Designing a minibinder against a DUF559 domain-containing protein

How does a small helical protein settle onto a surface that is both oily and charged? Our site, on a bacterial DUF559 domain-containing protein, mixes aromatic and aliphatic side chains with arginines, so a binder faces groups that prefer burial beside groups that prefer water or a polar partner. Every structure and binding effect here is computed, and none has been measured.

The target sequence is: MRYGFVATAYTFSTMRPRARDMRGAPTPTEALLWGALRRGQLGVRFLRQVVLGRFIADFYAPSARLAVEVDGPVHAGRRAYDRQRDAALAARGVRTLRIEAWRVERELAAVVAGIRGALGT

The starting binder, with 90 residues and four helices, is: NEIEKFVQEKMKELLEEAKKLTPDEQKKFQLFMKSISDILEEGAEDGDEDDAIEQMEQLLDLFIDALPSDPEVTLKIKNIMTQLIEAAAQ

Modelled complex:
């Protein structure tokens, strides 16, 4: 354990801006997927609501440069925006894996396996 | 003790510089700071300090690229965060 690491962790815990303003209310589906992604369960750290350029990703693994997005049932006009967004992130070396919300709810194990495959584990 | 004082001083400098960001950029800064805090907390708990340091460096690059603000402010924030990440490596 590095003393500098512990000192830095403590300082961020006590001095950083309040986290509640940064946490959007997750959808029930996002909360379900987060239960499988949090605390490095898949071998890499995922974070929630991560700023990537002008976009905010639902989930992001920095070490793998992989964004994971949970898409709801409404797609009108949004598919063009999603393609433009994904291309912009790809230009920065960030891959996007889009998952329909119903798959998280009905096929969570398959969703998690797909994410593992994208991470290369 | 000396590392603690250094980190506290740099954190104060960081927070002061962040006040120069626009309100929208300050929201992005707060999300970034929470992500750094989460990486540090979990790295300390799990003993994965080297991996956490690498993740913070990657996240910093992404965050700085997201700021459309004044290059002077952006560069200063990057320099301060780089020093904080270096302190975490000691």
């Amino acid at each position: 354990m590095r003393y500098g690491f512990v000192a830095t962790a403590y300082t961020f815990s006590t001095m950083r801006p309040r986290a509640r303003d940064m946490r959007g209310a997750p959808t029930p589906t996002e909360a379900l997927l987060w239960g499988a992604l949090r605390r490095g369960q898949l071998g890499v750290r995922f974070l929630r609501q991560v700023v990537l350029g002008r976009f905010i990703a639902d989930f992001y693994a920095p070490s793998a440069r992989l964004a994971v997005e949970v898409d709801g049932p409404v797609h009108a006009g949004r598919r063009a925006y999603d393609r433009q967004r994904d291309a912009a992130l790809a230009a920065r070396g960030v891959r996007t894996l889009r998952i329909e919300a119903w798959r998280v709810e009905r096929e969570l194990a398959a969703v998690v396996a797909g994410i593992r495959g994208a991470l290369g584990t | 003790n000396e590392i603690e004082k250094f980190v506290q001083e740099k954190m104060k400098e960081l927070l002061e510089e962040a006040k120069k960001l626009t309100p929208d950029e300050q929201k992005k800064f707060q999300l970034f700071m929470k992500s750094i805090s989460d990486i540090l907390e979990e790295g300390a708990e799990d003993g994965d300090e080297d991996d956490a340091i690498e993740q913070m460096e990657q996240l910093l690059d992404l965050f700085i690229d997201a700021l459309p603000s004044d290059p002077e402010v952006t560069l200063k924030i990057k320099n301060i965060m780089t020093q904080l990440i270096e302190a975490a490596a000691q």

Each mutant is made from the best design so far, the incumbent, and compared with it. Swaps are always in the binder, and target residues are identified as such.

We begin with Q30→Y and Q55→E together, and predicted affinity increases greatly. On helix 2, tyrosine lies against target P17 as glutamine did, but offers a broad ring. On helix 3, glutamate keeps the contact with target P62 and turns simple packing against target R45 into a salt bridge. Either change could help, and we cannot divide the credit. This mutant becomes the incumbent.

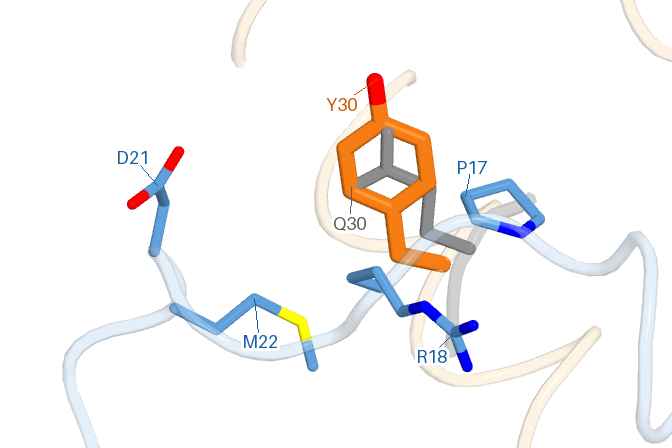
Q30→Y beside target P17, R18, D21 and M22, with the old side chain gray, the new one orange and target residues blue. The close-ups each come from a single predicted structure, whose polar contacts are dashed; the text follows the consensus of the predictions, so the two can differ.

With I53→M, on helix 3, the modelled interaction gets much weaker. Isoleucine rests against target F5, whereas methionine only grazes it, and contacts with target T11 and F12 are lost elsewhere. The longer, more flexible chain may fit this spot poorly. We keep isoleucine.

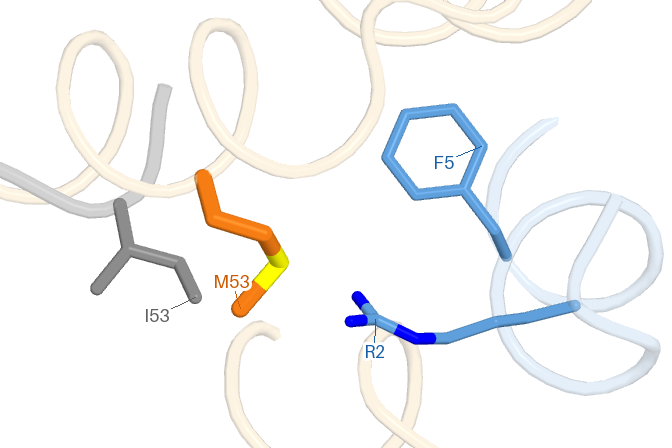
I53→M with target R2 and F5.

The mutant S35→N, on helix 2, is predicted to bind much worse. Serine sits lightly beside target L47, Q49 and V50. Asparagine gains a hydrogen bond to the backbone of target R48, but binder K34 now lies near that arginine's like charge, and some packing against target P17 and V51 disappears. The new bond may cost more in rearrangement than it returns, and serine stays.

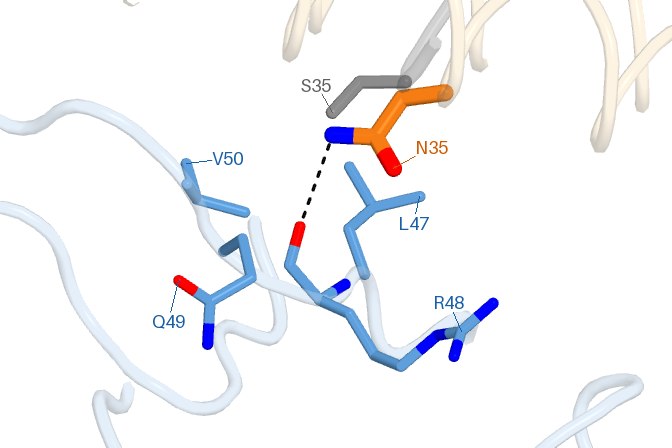
S35→N with target L47, R48, Q49 and V50.

Next come L40→W and Q90→E, and predicted binding is sharply reduced. The helix 2 leucine nestles among target F5, T8, A9 and F12, while the terminal glutamine hardly engages the target. The mutant cannot be placed reliably, so we have no new contacts to read. Tryptophan plausibly overfills the leucine's space, but neither swap is tested alone, and both are dropped.

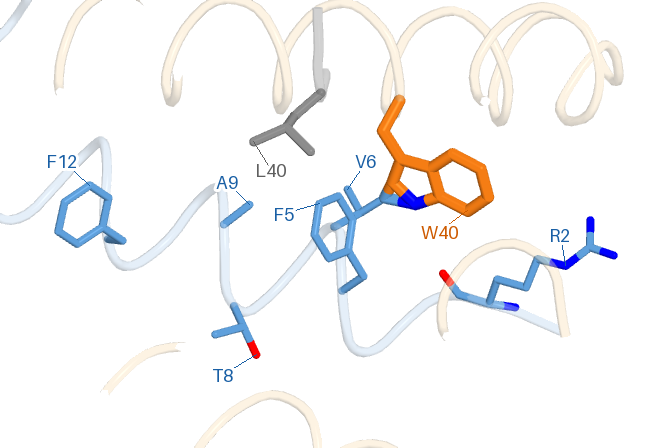
L40→W amid target F5, T8, A9 and F12.

For A44→G, also on helix 2, predicted affinity decreases steeply. Alanine sets its methyl group against target F5, and with glycine no dependable binding arrangement emerges. Glycine both removes that methyl and tends to loosen helices, so either effect could be responsible. Alanine remains.

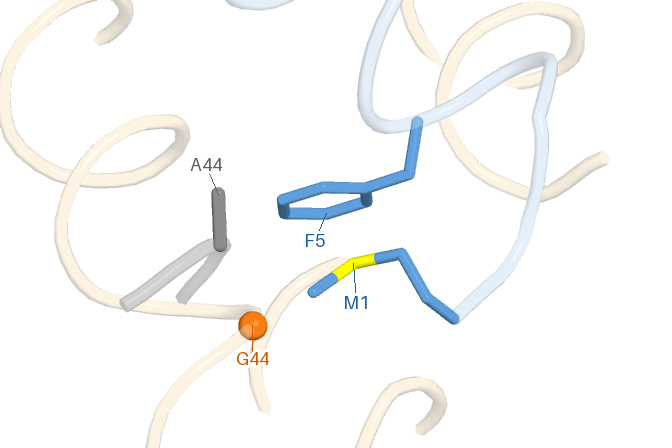
A44→G near target M1 and F5, with the mutant laid onto the incumbent's pose.

Swapping D65→V on helix 3 leaves predicted binding essentially unchanged. Aspartate forms a salt bridge with target R92, while valine leans against that arginine and target G53. The new packing may offset the lost charge pair, or the pair may contribute little. The incumbent stands.

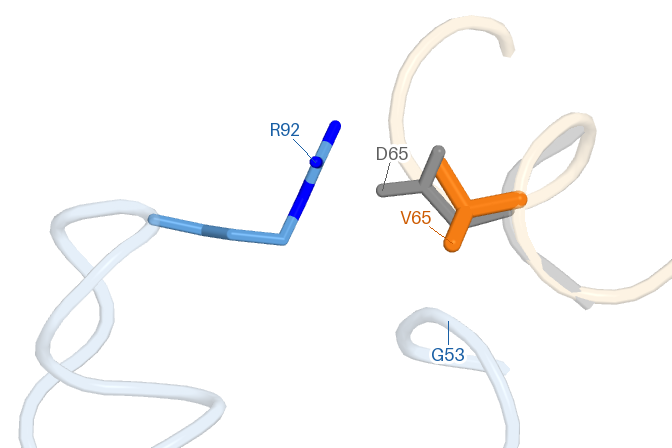
D65→V with target G53 and R92.

Now take F29→Y on helix 2, where the modelled interaction gets far weaker. Phenylalanine contacts target P17, but the tyrosine mutant has no trustworthy placement. The only addition is a hydroxyl, which might be crowded or lack a hydrogen-bond partner, though the contacts cannot tell us. We retain phenylalanine.

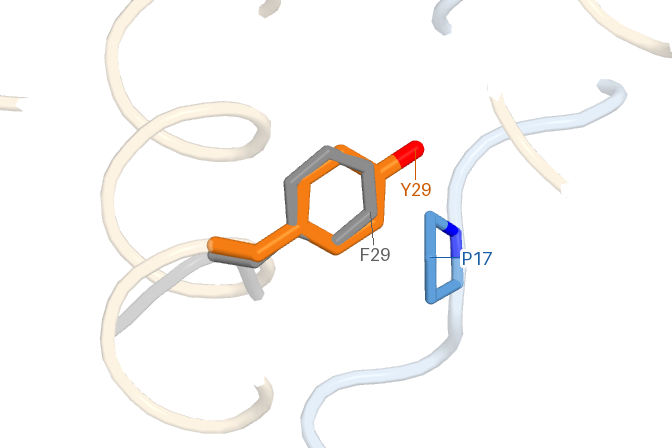
F29→Y near target P17, overlaid on the incumbent's pose.

Combining F29→M with M33→V gives a mutant predicted to bind far worse. In the incumbent, both helix 2 residues touch target P17, and M33 also reaches target F12 and R16. The mutant's position on the target is uncertain. Losing a ring while shortening its neighbour could leave this patch poorly filled, but we cannot blame either swap individually. Neither is kept.

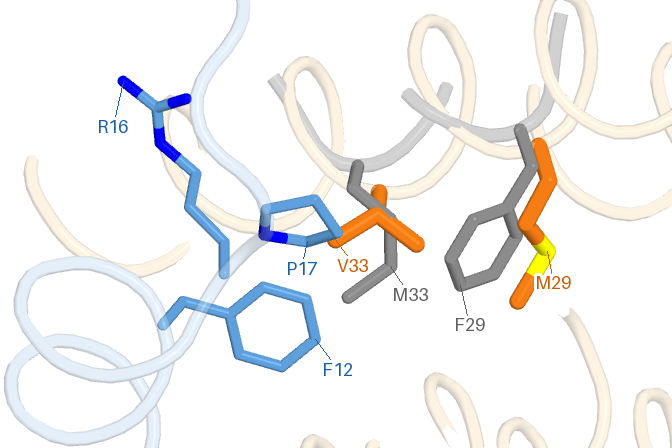
F29→M and M33→V near target F12, R16 and P17, overlaid on the incumbent's pose.

On helix 1, K12→F makes little difference to predicted affinity. Lysine and phenylalanine both lie against target M15, suggesting that the lysine's hydrocarbon stem already supplies what this contact needs. Lysine stays.

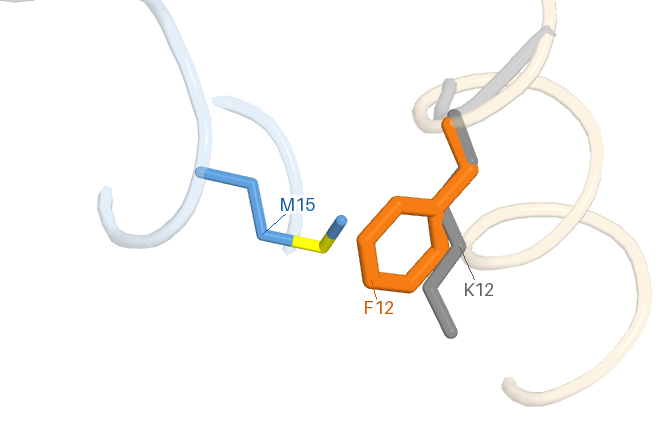
K12→F beside target M15.

With D61→P, on helix 3, predicted binding is improved. Aspartate makes a salt bridge with target R92, which proline scarcely reaches. Elsewhere, binder Q58 gains packing and a hydrogen bond with target Y60, and binder I53 meets target R2, while contacts with target Y3, G53 and R54 are lost. Proline usually disturbs a helix, so perhaps a local adjustment seats the neighbouring residues better. We carry this swap forward in the new incumbent.

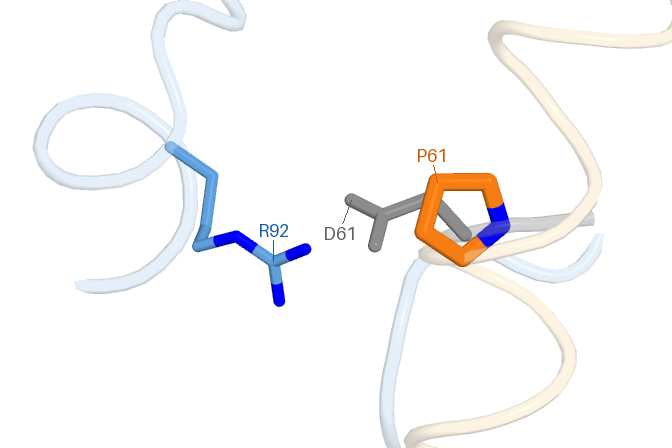
D61→P beside target R92.

The mutant E49→W, on the same helix, is predicted to bind about as well as the incumbent. Glutamate touches target M1, R2 and F5, holding that arginine through a salt bridge and a hydrogen bond to its backbone. Tryptophan gives up those polar links and spreads over target R2, F5 and V6. It looks like an even trade, and we keep glutamate.

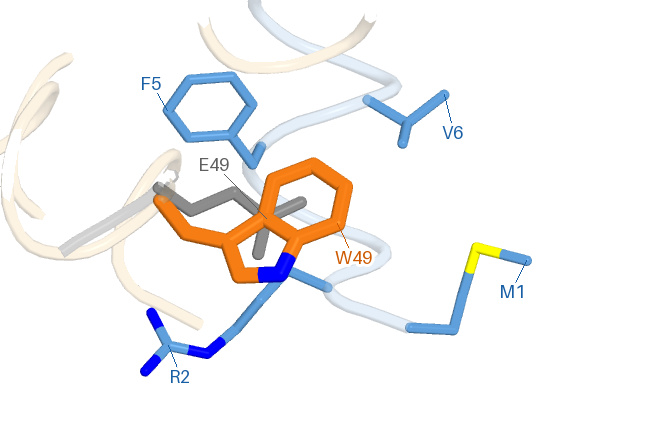
E49→W with target M1, R2, F5 and V6.

After I53→T, the modelled interaction is about as strong as before. Isoleucine now contacts target R2 and F5, whereas threonine merely brushes the latter. Methionine also loosened that contact, so its loss alone seems unlikely to explain the earlier drop. A compact, branched shape may matter more, although the two swaps are made in different incumbents. Isoleucine is retained.

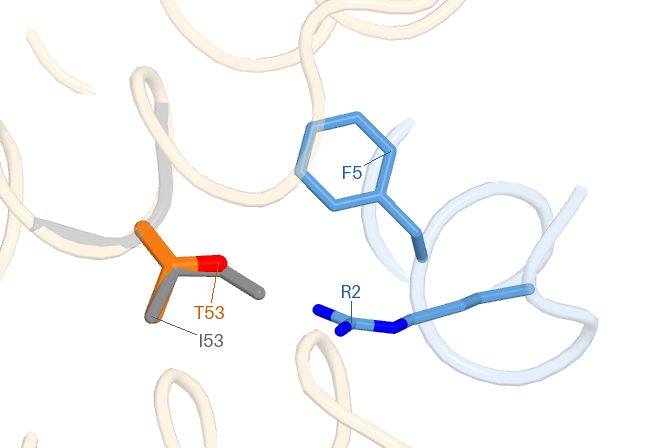
I53→T with target R2 and F5.

When E4→P on helix 1 accompanies A52→Y on helix 3, predicted affinity decreases markedly. Glutamate only skims target Y3 and A7, while alanine sits against target F5. Neither replacement holds a steady contact, and the binder shifts, pulling its V7 off target T8 and its L40 and A44 off target F5. Tyrosine may be too bulky, proline may distort its helix, or both. We discard the pair.

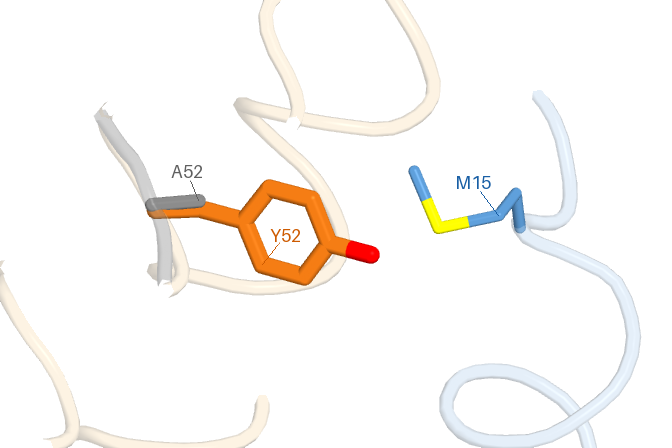
A52→Y with target M15, the old binder laid onto the new pose.

Pairing E42→Q with A66→S leaves predicted binding about the same. On helix 2, glutamine stays against target R45, replacing the salt bridge with a hydrogen bond. On helix 3, serine is as marginal to target V51 and G53 as alanine was. A neutral polar partner seems adequate for the arginine here, but the incumbent stays.

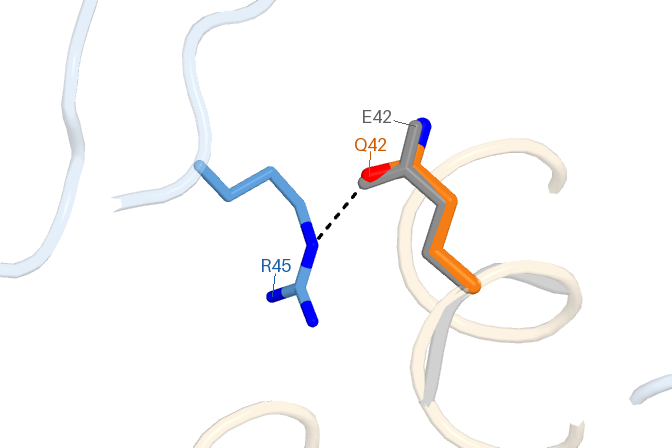
E42→Q beside target R45.

At the binder's amino terminus, N1→K has no appreciable effect on predicted affinity. Asparagine rests on target Y3, and lysine makes only glancing contact, suggesting that this loop position contributes little. The swap is not adopted.

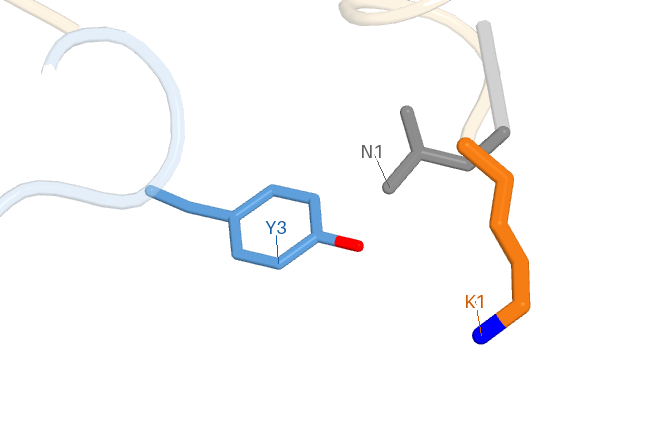
N1→K beside target Y3.

For D65→E, on helix 3, predicted binding is practically unchanged. Glutamate preserves the salt bridge with target R92 and adds packing against it, while binder I53 loses touch with target R2. Taken with the valine result, this suggests a tolerant position. Aspartate remains.

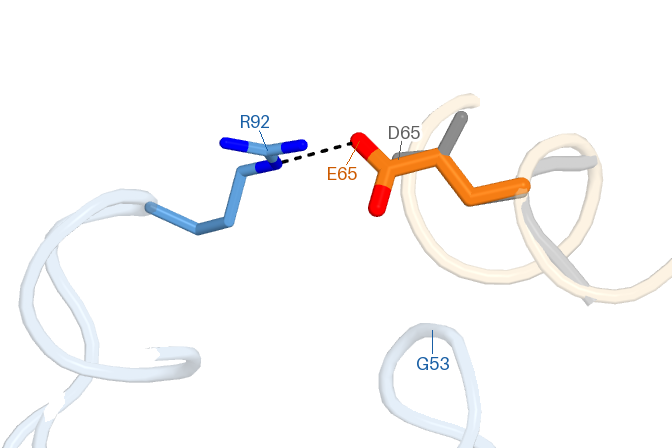
D65→E with target G53 and R92.

The best design overall therefore carries Q30→Y, Q55→E and D61→P. It is predicted to bind far better than the start, and its interface is modelled with confidence.

Its sequence is: NEIEKFVQEKMKELLEEAKKLTPDEQKKFYLFMKSISDILEEGAEDGDEDDAIEEMEQLLPLFIDALPSDPEVTLKIKNIMTQLIEAAAQ

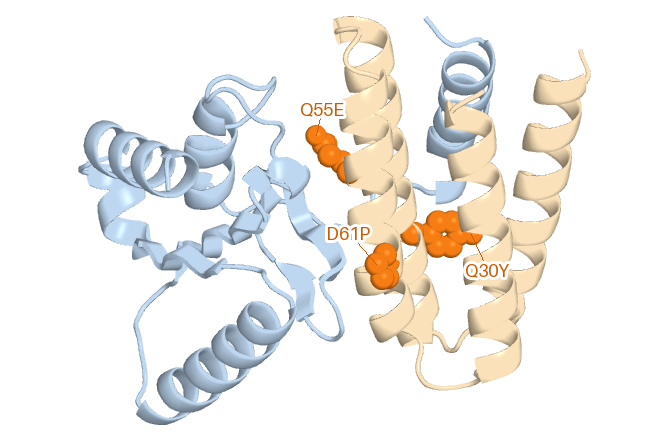
The whole final complex, with the target pale blue, the binder pale orange and the side chains from Q30→Y, Q55→E and D61→P as orange spheres.

So what does this target want from a binder? The predictions favor a closely fitted hydrophobic face over target F5, T8 and F12. On the binder, that means leucine at 40, small alanines at 44 and 52, and a compact branched residue at 53, along with phenylalanine at 29 and methionine at 33. The evidence for 33, 40 and 52 comes only from paired swaps.

Around that face, the predictions favor tyrosine at 30 together with glutamate at 55. In the final model, the ring lies against target M15, A19 and M22, and the acid pairs with target R45. They also favor proline at 61, probably for an indirect reason. Binder positions 1, 12, 42, 49, 65 and 66 tolerate the alternatives tried, even where a salt bridge is given up.

To preserve predicted affinity, avoid glycine at 44, tyrosine at 29, asparagine at 35 and methionine at 53, and be wary of large rings at 40 and 52, where the existing side chains appear to fill the available room.